# A study guide to an arginine-rich face of bacteriohemerythrin

## The target and its site

The target is a bacteriohemerythrin from Anaeromyxobacter, and the sequence shown may be only one domain of it. Proteins of this family bind oxygen at a pair of iron atoms.

Target sequence: MWIQWHSGHAVGIDSIDAKQRDLLHRTNRLVETVRAGRVDEAVTRLELLRVAAEAQFIEEEAKLRQAGARSLARHAHEHERFLSDLDELVDSVTRRGLVALQEVRFTSWLPRWIDIHVARTHGDLASLAPSRAAPALTARVAADRVA

The binder is a small protein of 85 residues.

Starting binder, the first parent: RRRGLYRWTAEQRAAARSLLDYFRDYDRLFPDPDPDVRAAAAPRIDEAIRILERLVAVSSGEYVPDDDLDRLNDLLFEIDELMDR

Co-folded model of the target and the binder:
């Protein structure tokens, strides 16, 4: 297991959390495939990871846009860079097979990028999640107005 | 900064060690040395070695500098492109 889902990855938005969890799972499967030297399977898993990541990024950007978040432009730029990096990896593995130069990119850079991205995106989106304390806060506000 | 929730693992450290050892065996890396390609690649390999030495020194369970992984990713792409010539 190269990266594990933690409760700290959860934003509290079910659709985003489900996609993030799926992205981590896909990353682990890809890294295992790469370490096994299965070239054609690795290209397929990279292409599917790229599709899943793009779908995740579209939803994240939509949520940030709806919220008017100032971080939207930064997230969109980081998303484009990451997808470009994945396209470069697809091209490299397709041209050369799996070579030693790529291993740390798969075992270390990729899982680390996803972990950091999830932490930063969830920090920006967590304010959009439903509050569990809302009923108690509503009751306290009503009591204050009566007083 | 860009600190994730995920800590450096023994498997990641071992992968970094393996790549460091690979780059230190320069003759194996360039078995048919075009002098121009070797000259362009050498400063990038030297920088990658310095980054890998730092990564290998990070104990399992600690955090690695995320700038080091990003820079290493860029260097590995550039080295890969140079070696394709």
């Amino acid at each position: 297991m190269w990266i594990q889902w933690h409760s700290g990855h959860a934003v509290g938005i079910d659709s985003i959390d489900a996609k993030q969890r799926d992205l981590l799972h896909r990353t682990n499967r890809l890294v295992e495939t790469v370490r096994a030297g299965r070239v054609d399977e690795a290209v397929t898993r990279l292409e599917l990871l790229r599709v899943a990541a793009e779908a995740q990024f579209i939803e994240e950007e939509a949520k940030l846009r709806q919220a008017g978040a100032r971080s939207l432009a930064r997230h969109a730029h980081e998303h484009e860079r990451f997808l470009s990096d994945l396209d470069e990896l697809v091209d490299s593995v397709t041209r050369r097979g799996l070579v030693a130069l790529q291993e740390v990119r798969f075992t270390s850079w990729l899982p680390r990028w996803i972990d950091i991205h999830v932490a930063r995106t969830h920090g920006d989106l967590a304010s959009l999640a439903p509050s569990r304390a809302a009923p108690a806060l509503t009751a306290r506000v009503a009591a204050d107005r009566v007083a | 900064r860009r600190r994730g929730l995920y800590r450096w693992t023994a498997e990641q450290r071992a992968a970094a060690r393996s790549l460091l050892d690979y780059f230190r065996d320069y003759d194996r890396l360039f078995p048919d040395p075009d002098p121009d390609v070797r000259a362009a690649a050498a400063p990038r390999i030297d920088e990658a070695i310095r980054i890998l030495e730092r990564l290998v020194a990070v104990s399992s369970g600690e955090y690695v500098p995320d700038d080091d992984l990003d820079r290493l990713n860029d260097l590995l792409f550039e080295i890969d492109e140079l070696m394709d010539r």

The target's site lies mostly on helices, with W2 and V99 contributed by loops. It is rich in arginine: R35, R81, R95, R96, R105 and R112. Among these lie the acids D85, E88 and D115, and a less polar stretch that includes A100, L101, V104 and W109. A binder therefore meets positive charge, a few negative spots and some greasy surface.

The binder reaches this site with two helices, called helix 1 and helix 3, and a strand near its start. The effect of every substitution is read from how a structure prediction model scores the interface, so the structures and the outcomes alike are computed, not measured. Whether any of these designs really binds is unknown.

Each candidate below changes the current parent. If it is predicted to bind better, it becomes the next parent; otherwise the parent stays. Try to answer each problem before reading its solution.

## Helix 1 against A100

Problem: Y22 sits in helix 1 of the binder. What happens when the candidate carries Y22I?

Solution: Computed binding goes down by a large margin, and the parent stays. In the parent, Y22 packs against the target's A100. With I22 the model finds no placement it trusts, so there are no new contacts to read. Isoleucine is greasy but smaller and not aromatic, which suggests that the broad ring matters here.

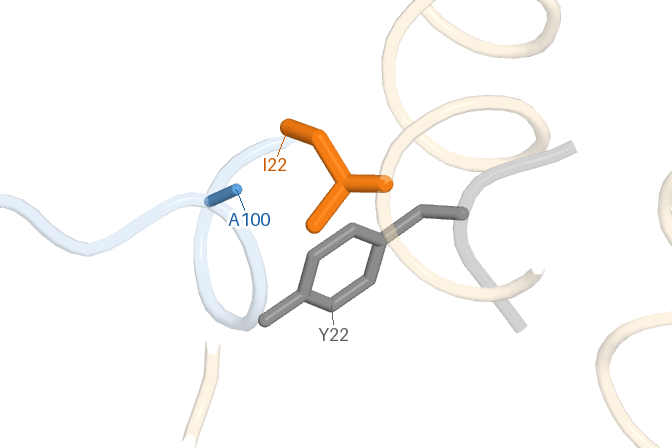
Close-up of Y22I, with the old side chain in gray, the new one in orange and the target's A100 in blue. Dashes in these pictures mark polar contacts in a single prediction; a bond that most other predictions lack is treated as absent in the text.

Problem: The same position now loses its side chain almost entirely, through Y22G. Does the parent tolerate it?

Solution: It does not: the candidate is predicted to bind far more weakly, and is dropped. The tyrosine's packing on A100 has nothing to replace it, and again the model commits to no docked arrangement. Glycine has no side chain to pack and also loosens helices, so either effect may contribute.

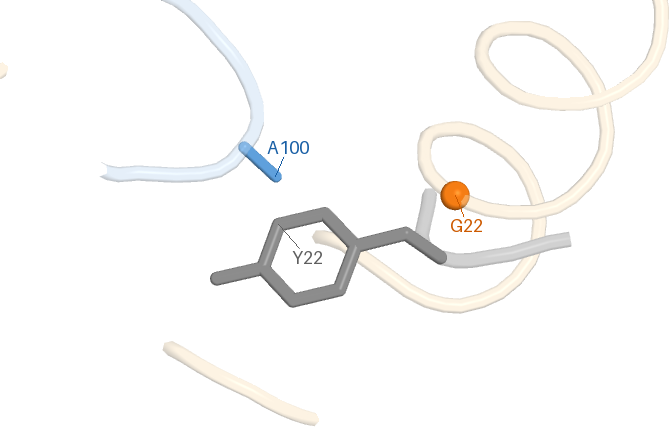
Close-up of Y22G beside the target's A100.

## Helix 3 and a distant loop

Problem: D70 is an acid in helix 3. What does D70T do?

Solution: The modelled interface deteriorates severely, so the parent is kept. D70 makes a hydrogen bond to the target's W109, and the candidate yields no reliable pose in which to look for a substitute. Threonine is also polar, but it is smaller and carries no charge. The likely lesson is that polarity alone is not enough at this position.

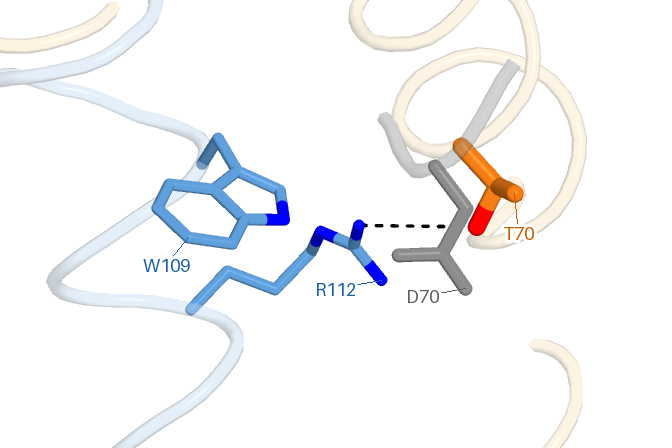
Close-up of D70T, with the target's W109 and R112 drawn.

Problem: D34 lies in a binder loop. How does D34S change the prediction?

Solution: The candidate is predicted to bind better, and D34S is carried forward in the new parent. Neither D34 nor S34 has a lasting contact with the target. The one recorded gain is elsewhere, where the binder's M83 now packs against the target's R96. The substitution removes a negative charge, but the contacts do not explain why that should help.

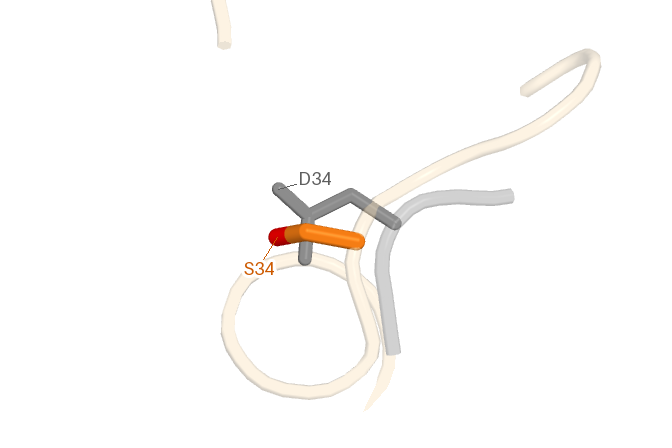
Close-up of D34S, with the old binder laid onto the new pose and no target residue close enough to be drawn.

## The middle of both helices

Problem: A15 is a small residue in helix 1. What follows from A15Y?

Solution: This substitution is expected to hurt, and badly; the parent stays. A15 rests against the target's E103 and T107, while the model cannot place the Y15 candidate with any confidence. Tyrosine is far larger than alanine, so crowding is a reasonable inference.

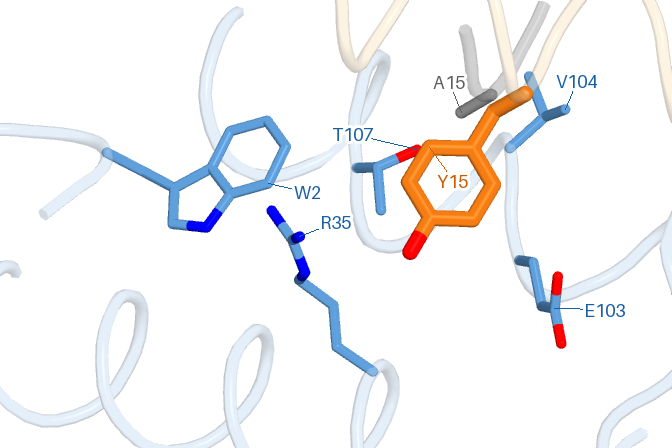
Close-up of A15Y, with the target's W2, R35, E103, V104 and T107 drawn.

Problem: L76, in helix 3, is exchanged for another greasy residue by L76M. Is the swap neutral?

Solution: No, the candidate is predicted to bind worse, and it is not kept. L76 packs on the target's R105. M76 packs instead on L101 and V104, and its backbone hydrogen-bonds to R105. The whole pose shifts: the binder's Y6 and Y22 pick up contacts, while its L5 loses H6, G8 and H9. With gains and losses mixed, the contacts give no clear reason.

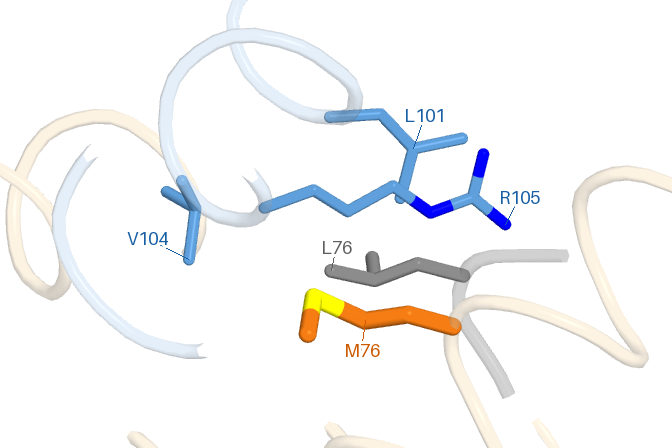
Close-up of L76M, with the target's L101, V104 and R105 drawn.

Problem: F23 is an aromatic residue in helix 1. What does F23H do?

Solution: Computed binding drops steeply, leaving the parent unchanged. F23 packs on the target's L101, a greasy partner, and no dependable pose emerges for H23. Histidine keeps a ring but is more polar, so it probably suits leucine less well.

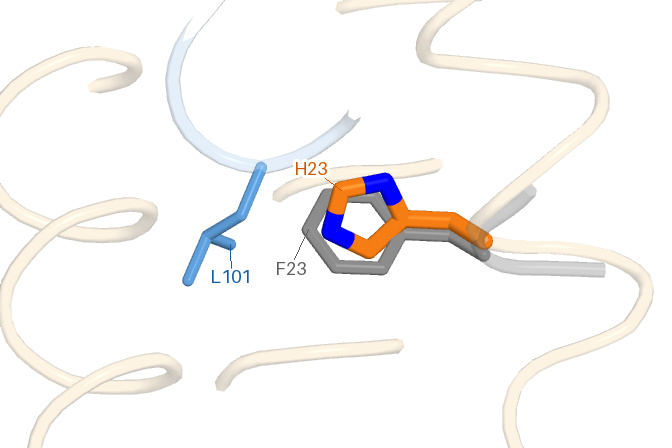
Close-up of F23H, with the variant laid onto the earlier design's pose and the target's L101 drawn.

Problem: L19 sits in helix 1. Would a larger greasy side chain, through L19F, serve as well?

Solution: Far from it: the modelled interface deteriorates strongly and the parent remains. L19 packs on the target's V104, and the F19 candidate gives no pose worth trusting. Phenylalanine is just as greasy but bulkier, which hints that size is limited here.

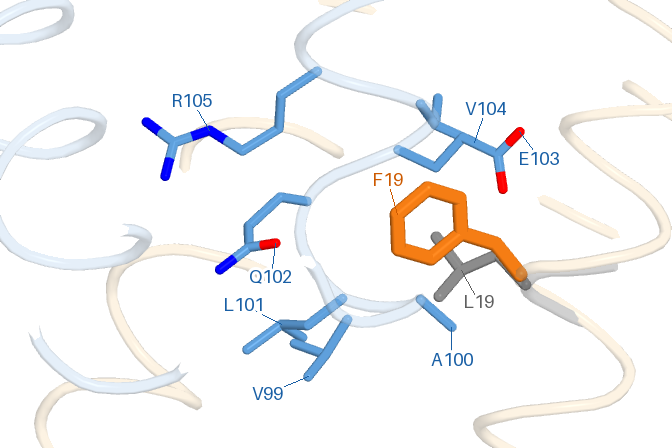
Close-up of L19F, with the target's V99, A100, L101, Q102, E103, V104 and R105 drawn.

Problem: D66, near the start of helix 3, loses its charge but keeps nearly its shape in D66N. How much does that matter?

Solution: A great deal, since the candidate is predicted to bind much more weakly and is set aside. D66 forms a salt bridge with the target's R112; N66 offers only a hydrogen bond. The pose also shifts, with L5 losing H6, G8 and H9, while Y6 gains R112 and D80 gains a salt bridge with R105. The missing charge opposite an arginine is the plainest suspect.

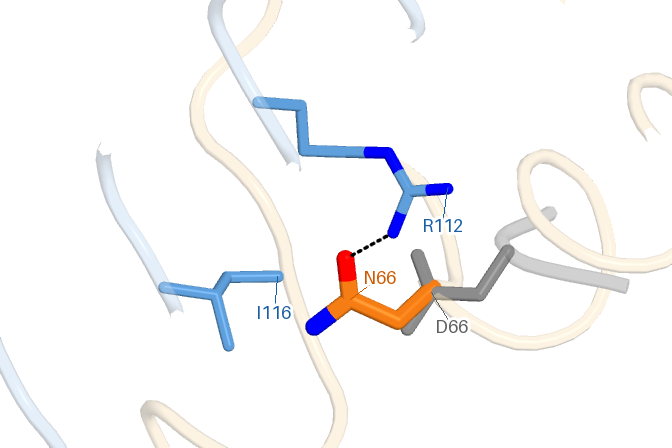
Close-up of D66N, with the target's R112 and I116 drawn.

Problem: Position 19 of helix 1 now receives a charged residue, through L19K. What is the result?

Solution: The substitution is expected to hurt severely, and the parent stands. Where L19 packs on the target's V104, the model offers no settled position for K19. Lysine brings a positive charge to a greasy contact on an arginine-rich face, which is probably unwelcome.

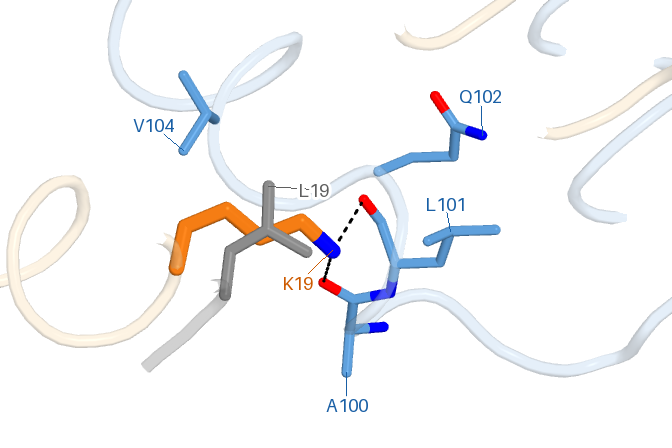
Close-up of L19K, with the target's A100, L101, Q102 and V104 drawn.

Problem: F77 is in helix 3. What does trimming the ring away, with F77L, do?

Solution: Almost nothing: computed binding holds level, and the parent is retained. Both F77 and L77 pack on the target's E88. Elsewhere, the binder's E81 comes close to E88, an unfavorable pairing of like charges, and Y6 gives up contacts with I3 and Q4. A greasy side chain without a ring seems sufficient in this setting.

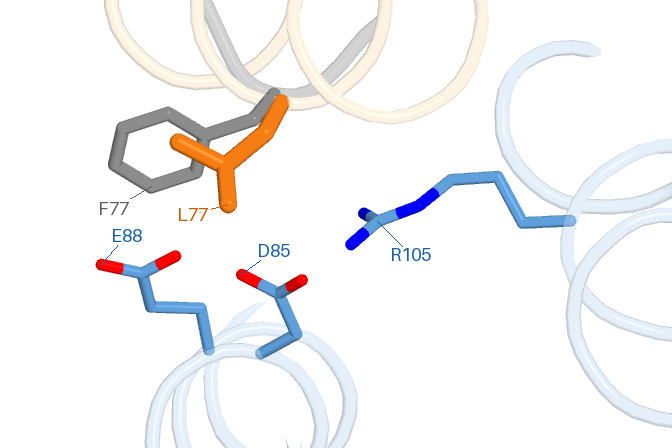
Close-up of F77L, with the target's D85, E88 and R105 drawn.

Problem: Proline enters helix 1 through L19P. How does the parent respond?

Solution: The candidate is predicted to bind worse, though not drastically so, and it is not adopted. P19 still packs on the target's V104, as L19 does. The pose shifts, costing L5 its contacts with H6, G8 and H9, while Y6, Y22 and L72 gain some. Proline is greasy but fits poorly inside a helix, which may explain the loss.

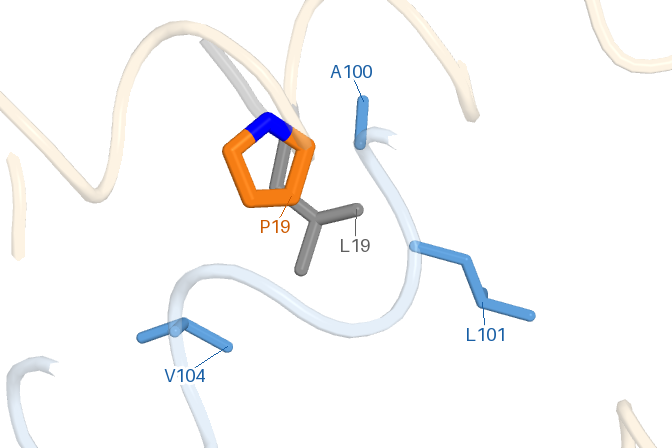
Close-up of L19P, with the target's A100, L101 and V104 drawn.

## Helix 1 near W2 and T107

Problem: A15 of helix 1 is tested again, this time with a polar side chain, A15Q. What is the outcome?

Solution: The prediction is far worse, so the parent goes on unchanged. A15 packs on the target's E103 and T107, and the model has no convincing pose for Q15. Glutamine is longer than alanine as well as more polar, so lack of room is again a plausible reading.

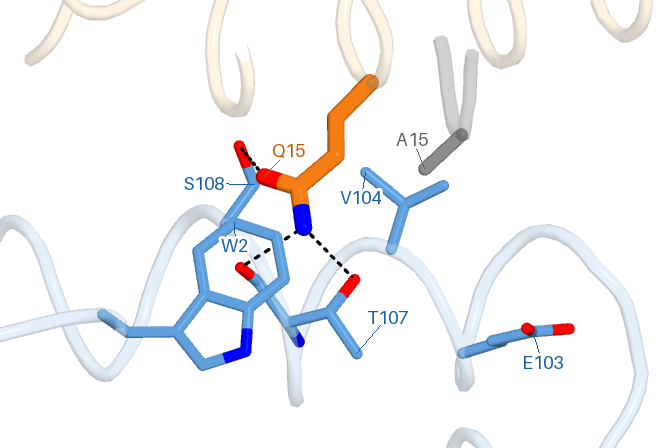
Close-up of A15Q, with the target's W2, E103, V104, T107 and S108 drawn.

Problem: Q12, also in helix 1, is cut back by Q12A. Does the parent need the longer side chain?

Solution: Apparently so: the modelled interface deteriorates, and the candidate is rejected. Q12 packs on the target's W2 and S108, and its side chain hydrogen-bonds to the backbone of T107. A12 makes only slight contact with T107 and S108. The pose moves too, with L5 losing its contacts while Y6, A15 and D80 gain others. Alanine's side chain cannot make a hydrogen bond, a likely part of the cost.

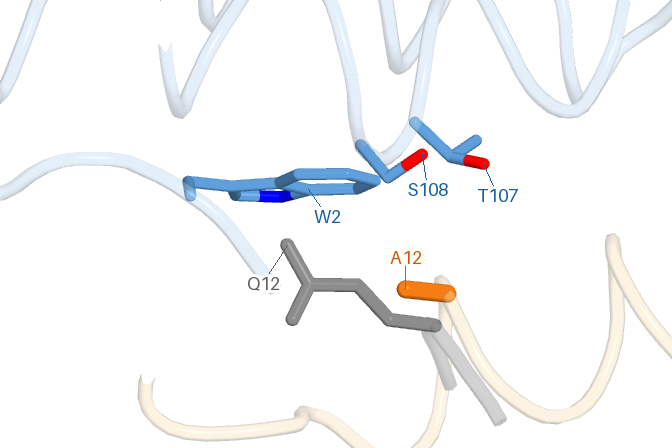
Close-up of Q12A, with the target's W2, T107 and S108 drawn.

## Helix 3, from W109 to E88 and R96

Problem: E81 lies in helix 3. What does reversing its charge, through E81R, achieve?

Solution: Computed binding goes up, and E81R joins D34S in the new parent. E81 has no lasting target contact, whereas R81 packs on the target's E88 and forms a salt bridge with it. The pose shifts, L76 gains L101 and V104, and L5 loses H6, G8 and H9, so losing those L5 contacts need not spoil a design. Opposite charges at E88 probably help.

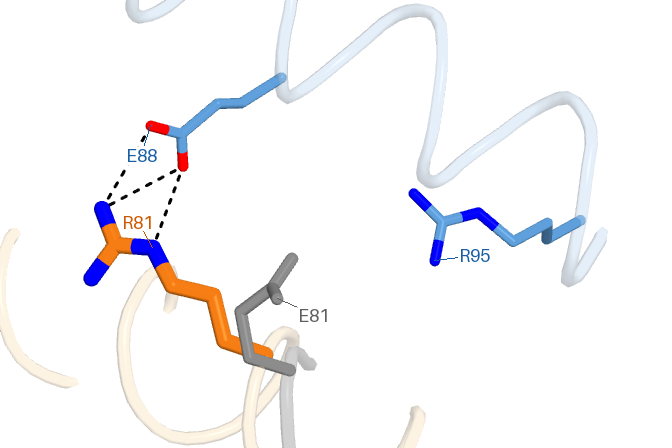
Close-up of E81R, with the target's E88 and R95 drawn.

Problem: In this parent, F77 gains a hydroxyl group through F77Y. Is so small an addition harmless?

Solution: It is not; the candidate is predicted to bind far worse, and the parent stays. F77 now packs on the target's D85, E88 and R105, but Y77 keeps only E88. The shifted pose also loses R81's salt bridge with E88, despite a new hydrogen bond from D80 to Q102. The added size and polarity may be what this spot resists.

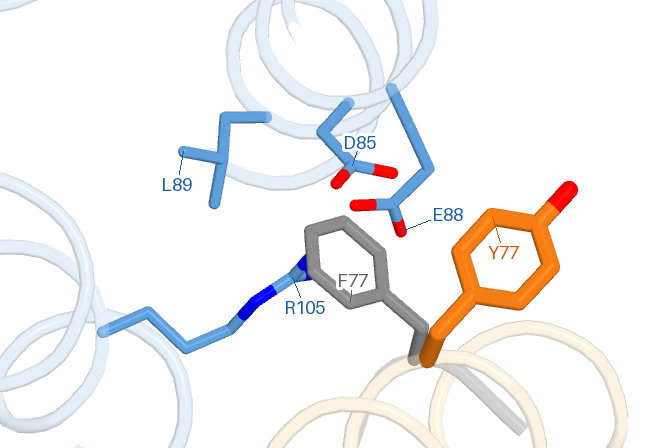
Close-up of F77Y, with the target's D85, E88, L89 and R105 drawn.

Problem: M83 is near the end of helix 3. What does M83Q do?

Solution: The candidate is predicted to bind more weakly, so it is not carried forward. M83 packs on the target's R96 and its backbone hydrogen-bonds there. Q83 still packs on R96, but that backbone bond is gone. Glutamine is also more polar than methionine, and the contacts cannot separate the two effects.

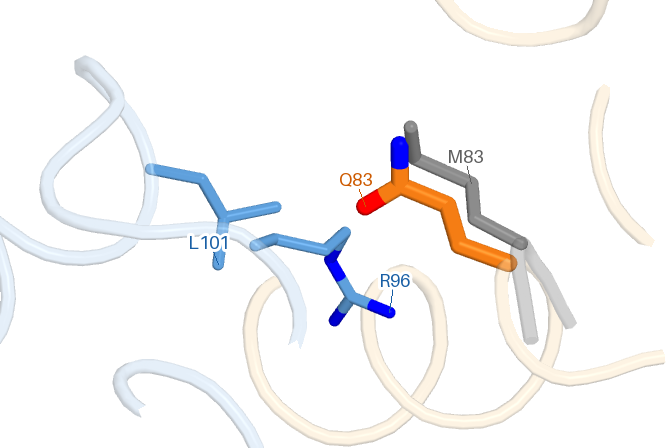
Close-up of M83Q, with the target's R96 and L101 drawn.

Problem: N73 in helix 3 is polar. What happens when N73F makes it aromatic?

Solution: The modelled interface improves, and N73F enters the parent alongside D34S and E81R. N73 packs on the target's W109; F73 packs on both W109 and S108. This comes even though the binder's F23 loses L101. A larger aromatic surface beside a tryptophan is a likely source of the gain.

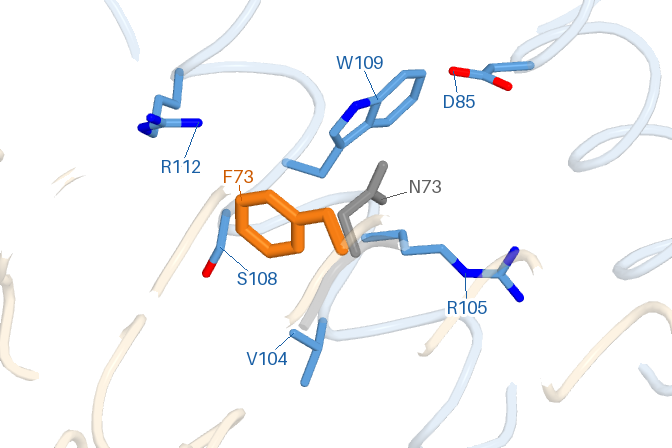
Close-up of N73F, with the target's D85, V104, R105, S108, W109 and R112 drawn.

Problem: D84, close to the end of helix 3, loses its charge through D84N. How does the candidate fare?

Solution: Computed binding is essentially unchanged, so the parent is kept. D84 has salt bridges with the target's R95 and R96, while N84 has a hydrogen bond to R96. F23 regains L101 as L19 loses it. The charge appears dispensable here, perhaps because the hydrogen bond makes up for some of the loss.

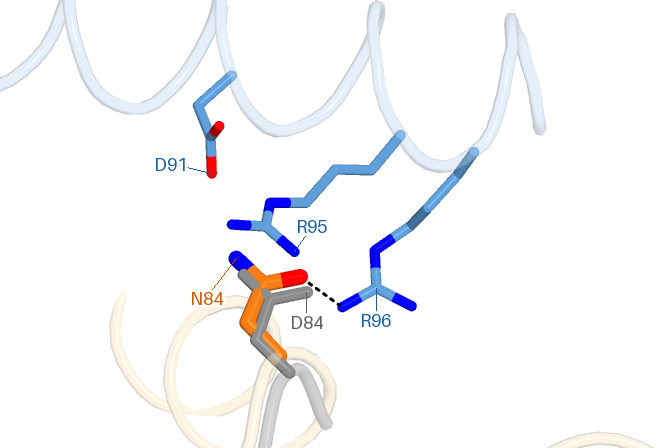
Close-up of D84N, with the target's D91, R95 and R96 drawn.

## What this target wants from a binder

The final design is the parent with D34S + E81R + N73F, and it is predicted to bind far better than the start.

Final binder: RRRGLYRWTAEQRAAARSLLDYFRDYDRLFPDPSPDVRAAAAPRIDEAIRILERLVAVSSGEYVPDDDLDRLFDLLFEIDRLMDR

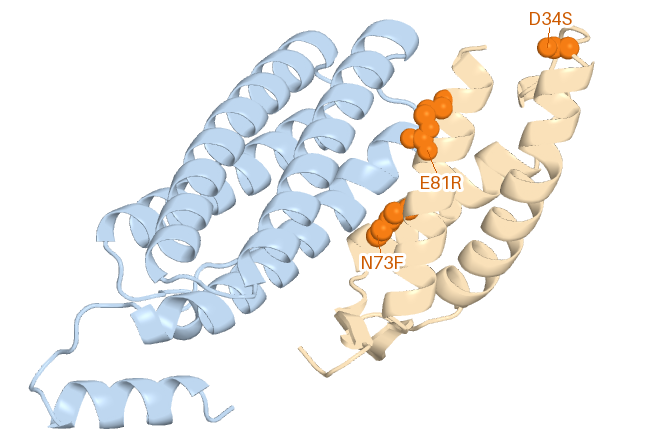
The whole final complex, with the target in pale blue, the binder in pale orange and the side chains that differ from the start as orange spheres.

The predictions favor a well-fitted greasy core on helix 1. L19 packs on the target's A100, L101 and V104, and phenylalanine, lysine and proline all do worse there. Y22 appears to need its aromatic ring against A100, and F23 should not become histidine. A15 is best left small, while Q12 benefits from a side chain that can hydrogen-bond to the backbone of T107.

On helix 3, acids suit the arginines, but not equally. D66 and D70 both form salt bridges with R112 in the final model, and neither tolerates the uncharged replacement tried. D84, facing R95 and R96, does accept asparagine. D80 bonds with R96 and R105, though no substitution tests it. Near the target's acid E88 the preference reverses, and R81 is favored.

Greasy or aromatic residues fill the rest of helix 3. F73 suits W109, and L76 and M83 are preferred over the single alternatives tried. Position 77 accepts phenylalanine or leucine but not tyrosine, although leucine was tested before R81 was present. The benefit of D34S remains unexplained by contacts.

What to avoid, then, is extra bulk at positions 15 and 19, positive charge at 19, and the loss of negative charge at 66 and 70. These remain computed preferences, which only an experiment can confirm.